Mutating a minibinder against rice pectinesterase inhibitor 8

The target is pectinesterase inhibitor 8 from Oryza sativa subsp. japonica, and the binder is a helical minibinder of 69 residues.

Target sequence: TPETACRAAAEEDRRVDYEFCVSRLSHHHDSPDADTWGLAKVAADVGVCIAGDAAYDAKAKLQAAKAGGEREALERCAELYDRMGSAFAAAYDDINRREYAAGKEKAGEAASLARRCDGAFADAGVAPSPLERQTAESVKIAIVCTAITNLVK

Starting binder sequence: QVTMKERYPAYAYVRQYIRGNAPDRFDELAEILAAAIVDPSRFDELYRALSEVFGEDKARELVERLKNA

In silico complex, binder last:
Amino acid sequence: TPETACRAAAEEDRRVDYEFCVSRLSHHHDSPDADTWGLAKVAADVGVCIAGDAAYDAKAKLQAAKAGGEREALERCAELYDRMGSAFAAAYDDINRREYAAGKEKAGEAASLARRCDGAFADAGVAPSPLERQTAESVKIAIVCTAITNLVK
Amino acid sequence: QVTMKERYPAYAYVRQYIRGNAPDRFDELAEILAAAIVDPSRFDELYRALSEVFGEDKARELVERLKNA
């Protein structure tokens, strides 16, 4: 179950946010019937969804942004989140075909892309980032995907 | 067969279209979309759900993007 997998993941990887893990995996349509392998795929799929929502949020904020550093950071983040979605999609594919090392590499890439968005705002002197929640969720699900993949026998 | 990565641009477009144009139905439609992207036998279900909200012409356009990814 999501609870069991998230518990085991959190016990093995201190970076895992247990409550976030249970919440995001429990609402996925595949989770009721998924084994550990299935839940790792669910985590990657949730990552794709988070990336799409984050890209949408960045683009919506961009429409209202004045020229300047914040606008440039928003443009950068829209691009980074789109690339992040592609990385999570690739992680899904890798895990689906049992290529776990490759899948975890793609989840790590996704987290790196998300963190670069926060970096773009920091470089622009904008704090807190207007996309701070979106980046935090992206990093959290990437960690969940990696940790659950590590549990697959 | 078509991978999740190959479908990602079309999937992202359709998901964002739903969010922008029918936010009150987004949770429901996004779930159906997510199910269809990993199980092509569910494209007919997705088509019917999108047709109910956006009409048949738009629903056909959106589903064809996913099929032709």

The site on the target is mostly helical. It combines acidic residues (D45, D53, D82, D93), small nonpolar ones (V48, C49, A89, A90), Y56, Y92 and K59, with H28 and H29 in a loop.

All structures and outcomes here are computed, and none is measured. Each step is compared with the reference, the best design so far, which is initially the starting binder. Mutations are always in the binder.

1. What's the binding verdict on K5A with R7A? Prediction: Unfavorable, with weaker binding. In binder helix 1, A5 keeps the backbone hydrogen bond to target D93 and contact with target A90, but loses target A89. Binder position 7 has no steady contact before or after. This step cannot apportion the loss between the mutations.

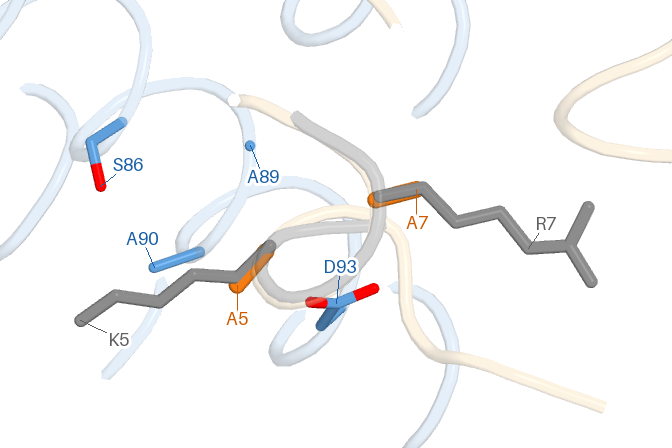
K5A and R7A beside target S86, A89, A90 and D93, with old side chains gray, new ones orange and target residues blue. In every panel, a dashed line is a polar contact in that particular model; the discussion ignores those that don't recur across predictions.

2. Is Q16D with Y47F expected to strengthen or weaken binding? Prediction: Neither; it stays about the same. Binder Q16 touches target Y56 and hydrogen-bonds to the target G52 backbone, whereas D16 forms a salt bridge with target K59. Binder Y8 loses its hydrogen bonds to target D82, so gains and losses may cancel. Position 47, in binder helix 3, makes no lasting contact. Neither mutation is kept.

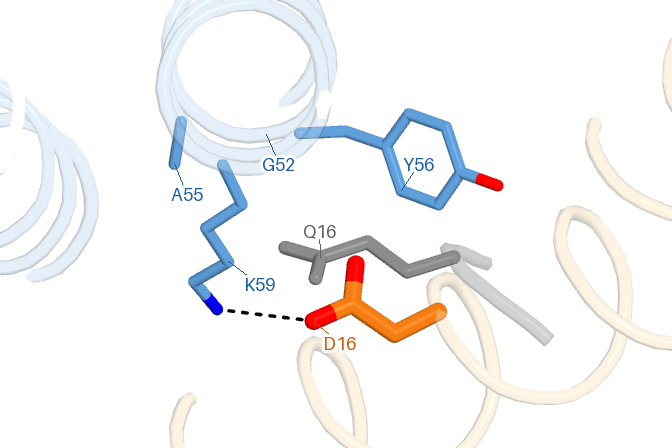
Q16D with target G52, A55, Y56 and K59.

3. Does M4N with R15F weaken the interaction? Prediction: Yes, greatly. Binder N4 adds a hydrogen bond to target D93 but gives up methionine's packing against target Y92. Binder F15 lies against target C49, G52 and D53, without arginine's salt bridge to D53. Losing either nonpolar packing or a charge pair could be responsible.

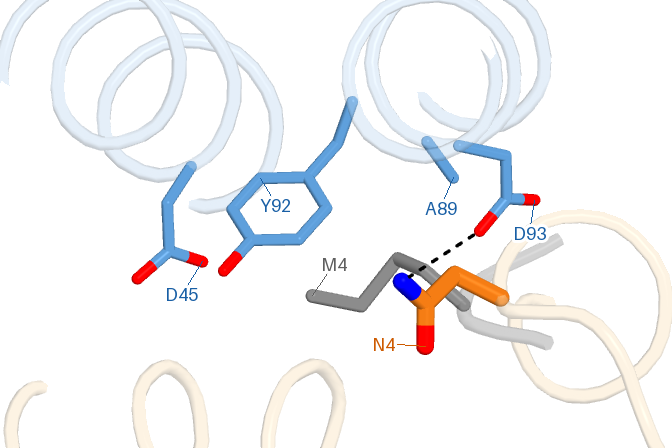
M4N with target D45, A89, Y92 and D93.

4. Does K5A with Q16D make the association less stable? Prediction: Yes, far less stable. In the reference, K5 rests on target A89 and A90, and Q16 meets target G52 and Y56. The variant cannot be placed reliably on the target, so there are no new contacts to explain the loss.

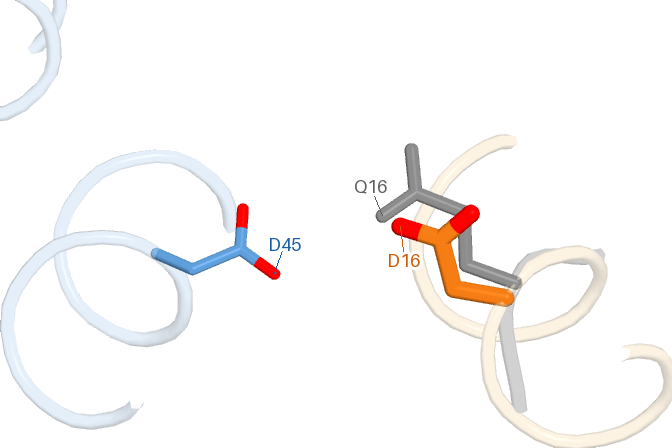
Q16D near target D45, with the reference overlaid on the variant's pose.

5. Does K5A alone do anything to binding? Prediction: Not really; it is neutral. Binder A5 loses target A90 but retains target A89 and the backbone hydrogen bond to target D93, which needs no lysine side chain. The losses in steps 1 and 4 therefore seem to depend on the accompanying mutation or the combination. The reference keeps K5.

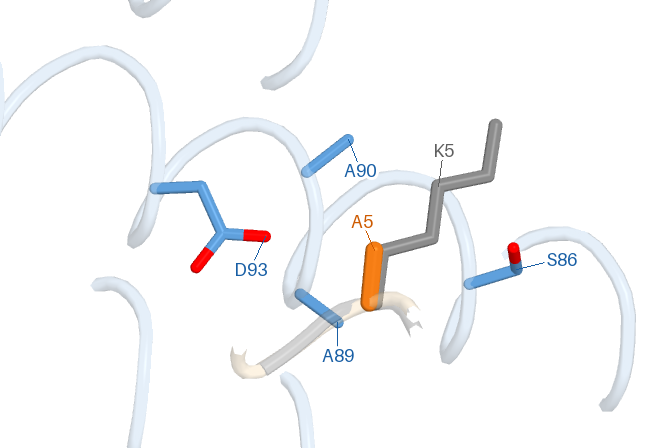
K5A with target S86, A89, A90 and D93.

6. Which binds more tightly, the variant with K5R and R19H or the reference? Prediction: The reference, by far. Its R19 forms salt bridges with target D53 and D57 and leans on target Y56, while the variant's placement is uncertain. Histidine, shorter and mostly uncharged, probably cannot maintain those bridges, although K5R may also contribute.

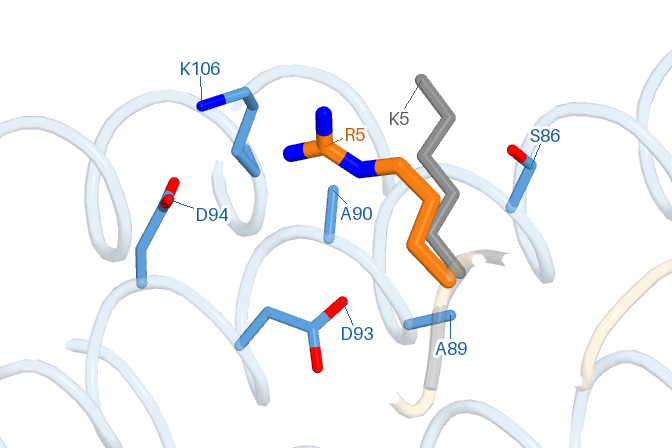
K5R with target S86, A89, A90, D93, D94 and K106.

7. What's the verdict on Y8Q with G20M? Prediction: Unfavorable, with much weaker binding. Binder Y8 fits against target V48, G85 and S86 and hydrogen-bonds to target D82, while binder G20 only grazes target Y56. No dependable complex emerges for the variant. Removing the ring is a plausible cause, but so is added bulk at position 20.

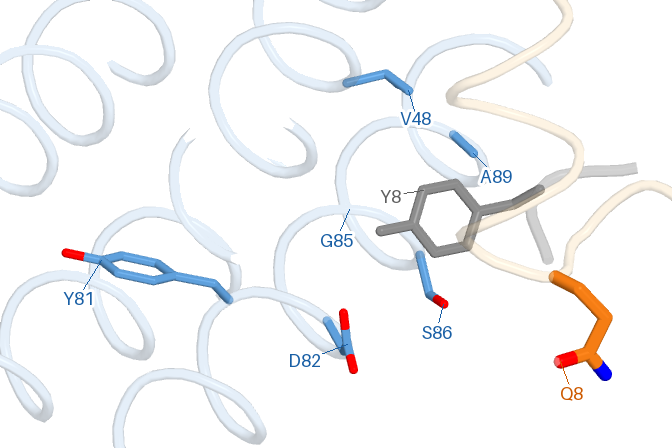
Y8Q with target V48, Y81, D82, G85, S86 and A89.

8. Is Q16V expected to strengthen or weaken binding? Prediction: It weakens binding. The binder sits differently, with V16 against target D45 and V48 in place of glutamine's partners, target G52 and Y56. Valine's side chain can form neither a hydrogen bond nor a salt bridge, which may make the original arrangement less favorable.

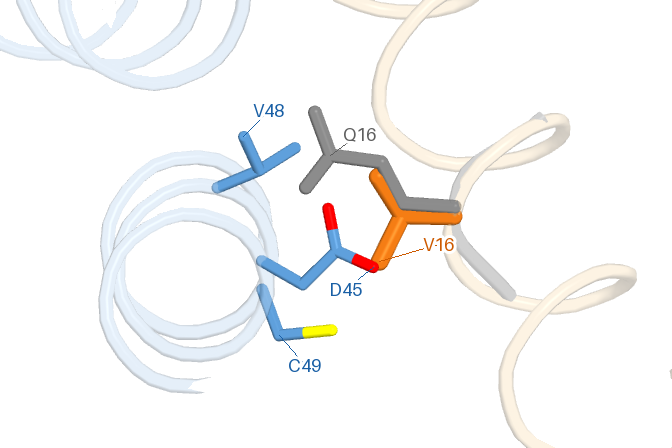
Q16V with target D45, V48 and C49, the reference overlaid on the variant's pose.

9. Does M4F with Q16D weaken the interaction? Prediction: No, the interaction tightens. Binder F4 keeps methionine's contacts with target A89 and Y92 and adds target V48. Binder D16 touches target Y56 and pairs with target K59, while binder R19 loses its bridge to target D57. Given step 2, fuller nonpolar packing by the ring is a reasonable guess, but M4F is not tested alone. Both mutations enter the reference.

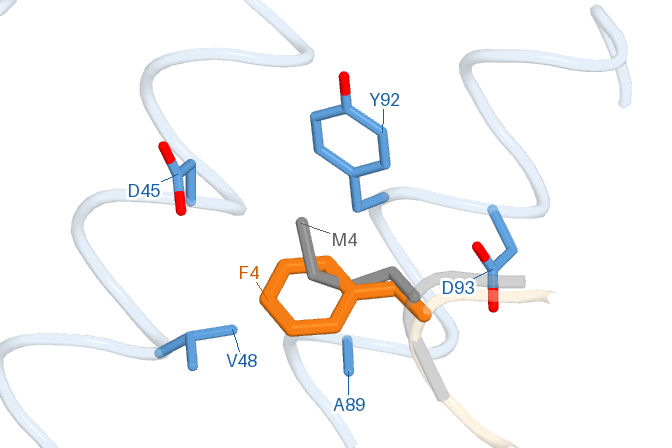
M4F with target D45, V48, A89, Y92 and D93.

10. Does Y8H with R19S make the association less stable? Prediction: Yes, much less stable. The binder shifts, and its H8 merely brushes target V48, lacking tyrosine's broad packing and hydrogen bonds to target D82. Binder position 19 leaves target D53 and Y56 for the backbone of target H27 and H29. Two likely anchors change together, so their shares are unknown.

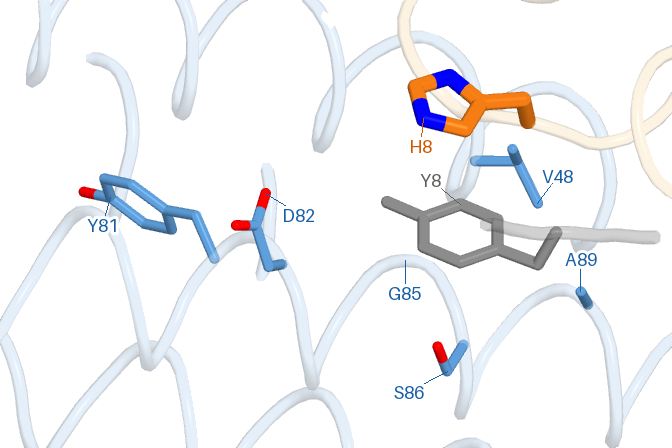
Y8H with target V48, Y81, D82, G85, S86 and A89.

11. Does A34S do anything to binding? Prediction: Yes, it strengthens it slightly. In binder helix 2, A34 just reaches target D45, and S34 makes glancing contact with target D45 and C49. A small hydroxyl may suit the acidic neighbor, but no firm new contact explains the gain. The mutation is carried forward.

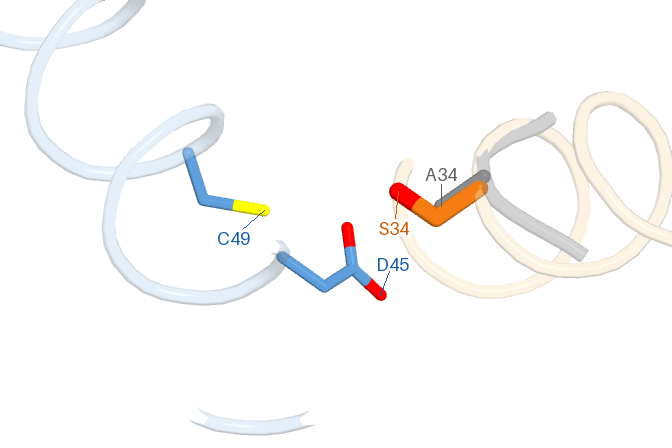
A34S with target D45 and C49.

12. Which binds more tightly, the variant with T3K and V38F or the reference? Prediction: The reference, by a wide margin. Its loop residue T3 hydrogen-bonds to target D93, and its V38, in helix 2, sits against target Y92. The variant has no trustworthy placement. Loss of the threonine hydroxyl or crowding by phenylalanine could be the reason.

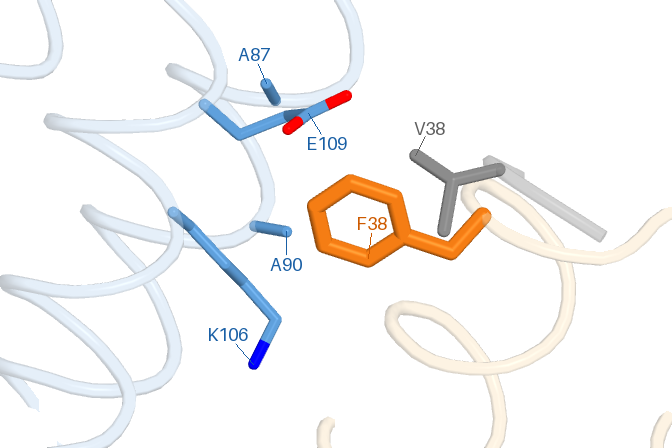
V38F with target A87, A90, K106 and E109, the reference overlaid on the variant's pose.

13. What's the verdict on R19M with A35T? Prediction: Unfavorable, with far weaker binding. In the reference, R19 pairs with target D53 and A35 nestles against target H29; the variant's contacts are unresolved. Methionine cannot form the salt bridge, and threonine may fit poorly beside the target loop. Either could matter.

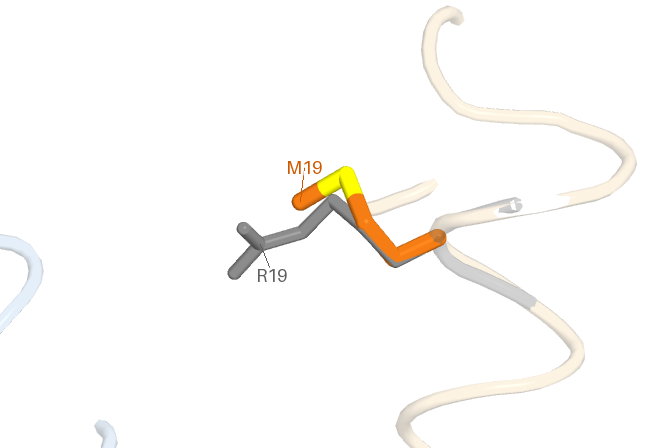
R19M with the reference overlaid on the variant's pose and no target residue near enough to draw.

14. Is T3N with V38L expected to strengthen or weaken binding? Prediction: It weakens binding sharply. Although chemically modest, these swaps leave no reliable model of the complex. As in step 12, they alter the binder residues facing target D93 and Y92 together, so the sensitive position remains unidentified.

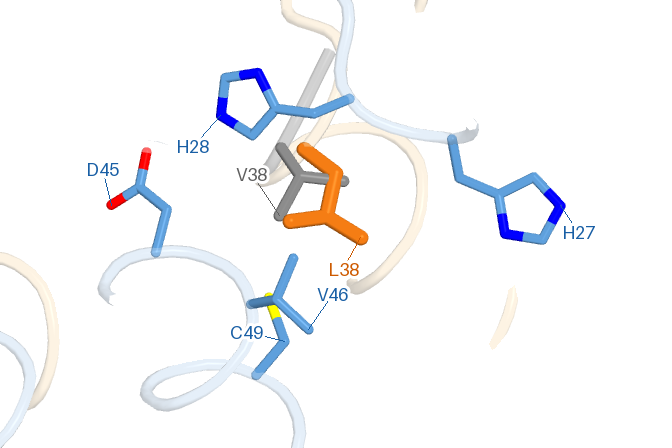
V38L with target H27, H28, D45, V46 and C49, the reference overlaid on the variant's pose.

15. Does E31D with V38H weaken the interaction? Prediction: No, it tightens. Where binder V38 only touches target Y92, H38 packs against and hydrogen-bonds to both target D45 and Y92. Binder S34 also gains a hydrogen bond to target D45. This polar network seems to outweigh the near loss of contact between the shorter binder D31 and target H29. Both mutations join the reference.

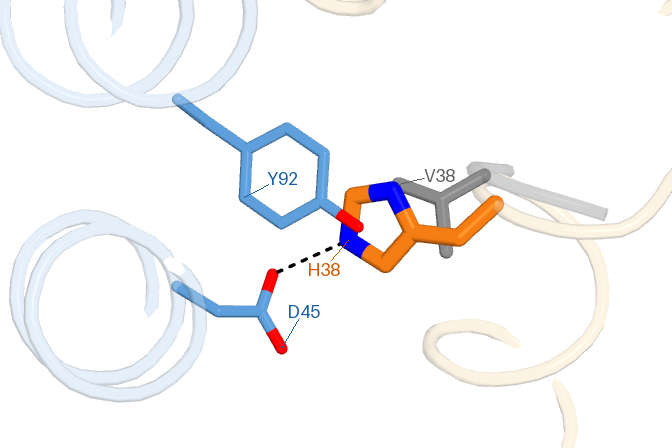
V38H with target D45 and Y92.

16. Does H38Q make the association less stable? Prediction: Yes, it becomes less stable. Binder Q38 still hydrogen-bonds to target D45 and touches target Y92, but loses the packing with the former and the hydrogen bond to the latter. Binder Y8 also loses its hydrogen bonds to target D82. Histidine's rigid ring may serve two partners better than a flexible amide does.

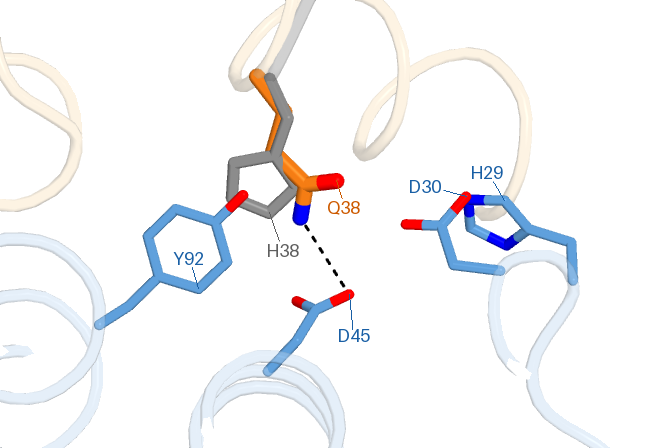
H38Q with target H29, D30, D45 and Y92.

17. Does D31E do anything to binding? Prediction: Not really; it is neutral. Restoring glutamate turns a marginal contact with target H29 into steady packing, without evident benefit. Since either acid serves, the gain in step 15 appears to come from V38H. The reference keeps D31.

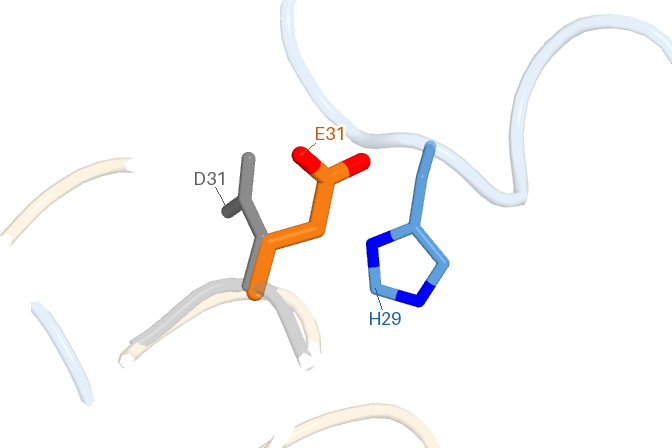
D31E with target H29.

18. Which binds more tightly, the variant with D27E and S51A or the reference? Prediction: Neither; they look equivalent. Binder positions 27 and 51, in helices 2 and 3, have no consistent target contact in either design. The bridge from binder D16 to target K59 disappears, suggesting that it is dispensable here. The reference is unchanged.

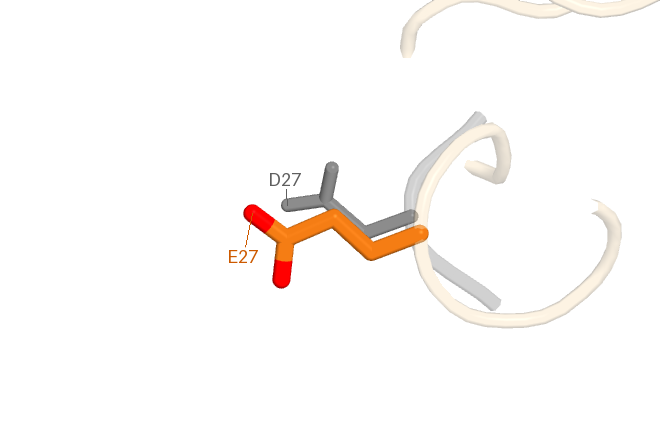
D27E, with no target residue near enough to draw.

19. What's the verdict on R15P with S34Q? Prediction: Unfavorable, with much weaker binding. In the reference, R15 touches target C49 and pairs with target D53, while S34 hydrogen-bonds to target D45. The variant cannot be positioned with confidence. Proline removes the charge and probably distorts helix 1, and glutamine may be too long for its spot.

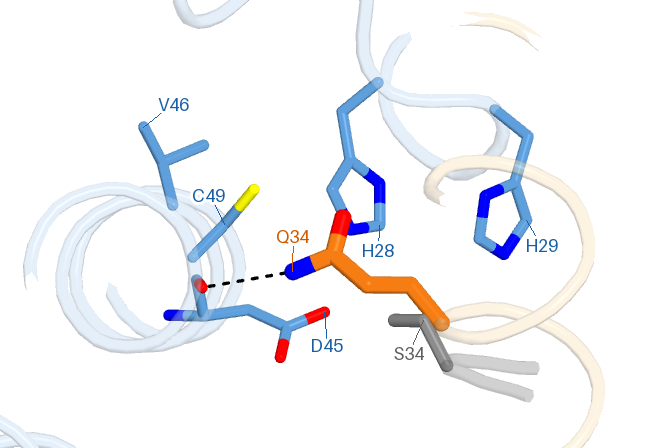
S34Q with target H28, H29, D45, V46 and C49.

The best design overall comes from step 15 and carries M4F, Q16D, E31D, A34S and V38H. It is predicted to bind far better than the starting binder, with a confidently modelled interface.

Final binder sequence: QVTFKERYPAYAYVRDYIRGNAPDRFDELADILSAAIHDPSRFDELYRALSEVFGEDKARELVERLKNA

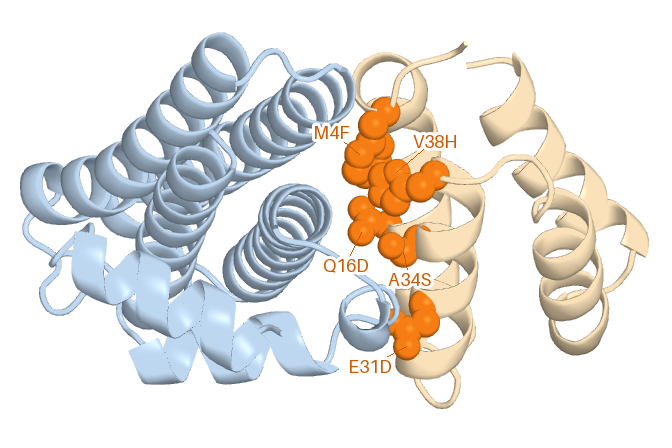
The whole final complex, with the target pale blue, the binder pale orange and side chains that differ from the start as orange spheres.

Against this target, the predictions favor a helix 1 that combines aromatic packing with complementary charges. Binder F4 covers target V48, A89 and Y92, and binder Y8 packs nearby while hydrogen-bonding to target D82. Binder R15 and R19 pair with target D53, and the backbone at binder positions 4 and 5 holds target D93. Support for these aromatic and arginine residues rests on contacts and double mutations, so their individual worth is inferred. At binder position 16, polar glutamine or aspartate is preferred to valine.

On binder helix 2, the predictions favor histidine at 38, linking target D45 and Y92, and more mildly a small serine at 34 beside target D45. Binder position 31 accepts either acid. They disfavor variants that put polar residues in place of the packing side chains at binder positions 4 and 8, remove the arginines at 15 or 19, or replace T3 while enlarging the nonpolar side chain at 38. Even mutations tolerated separately, such as K5A and Q16D, can be predicted to weaken binding greatly when combined.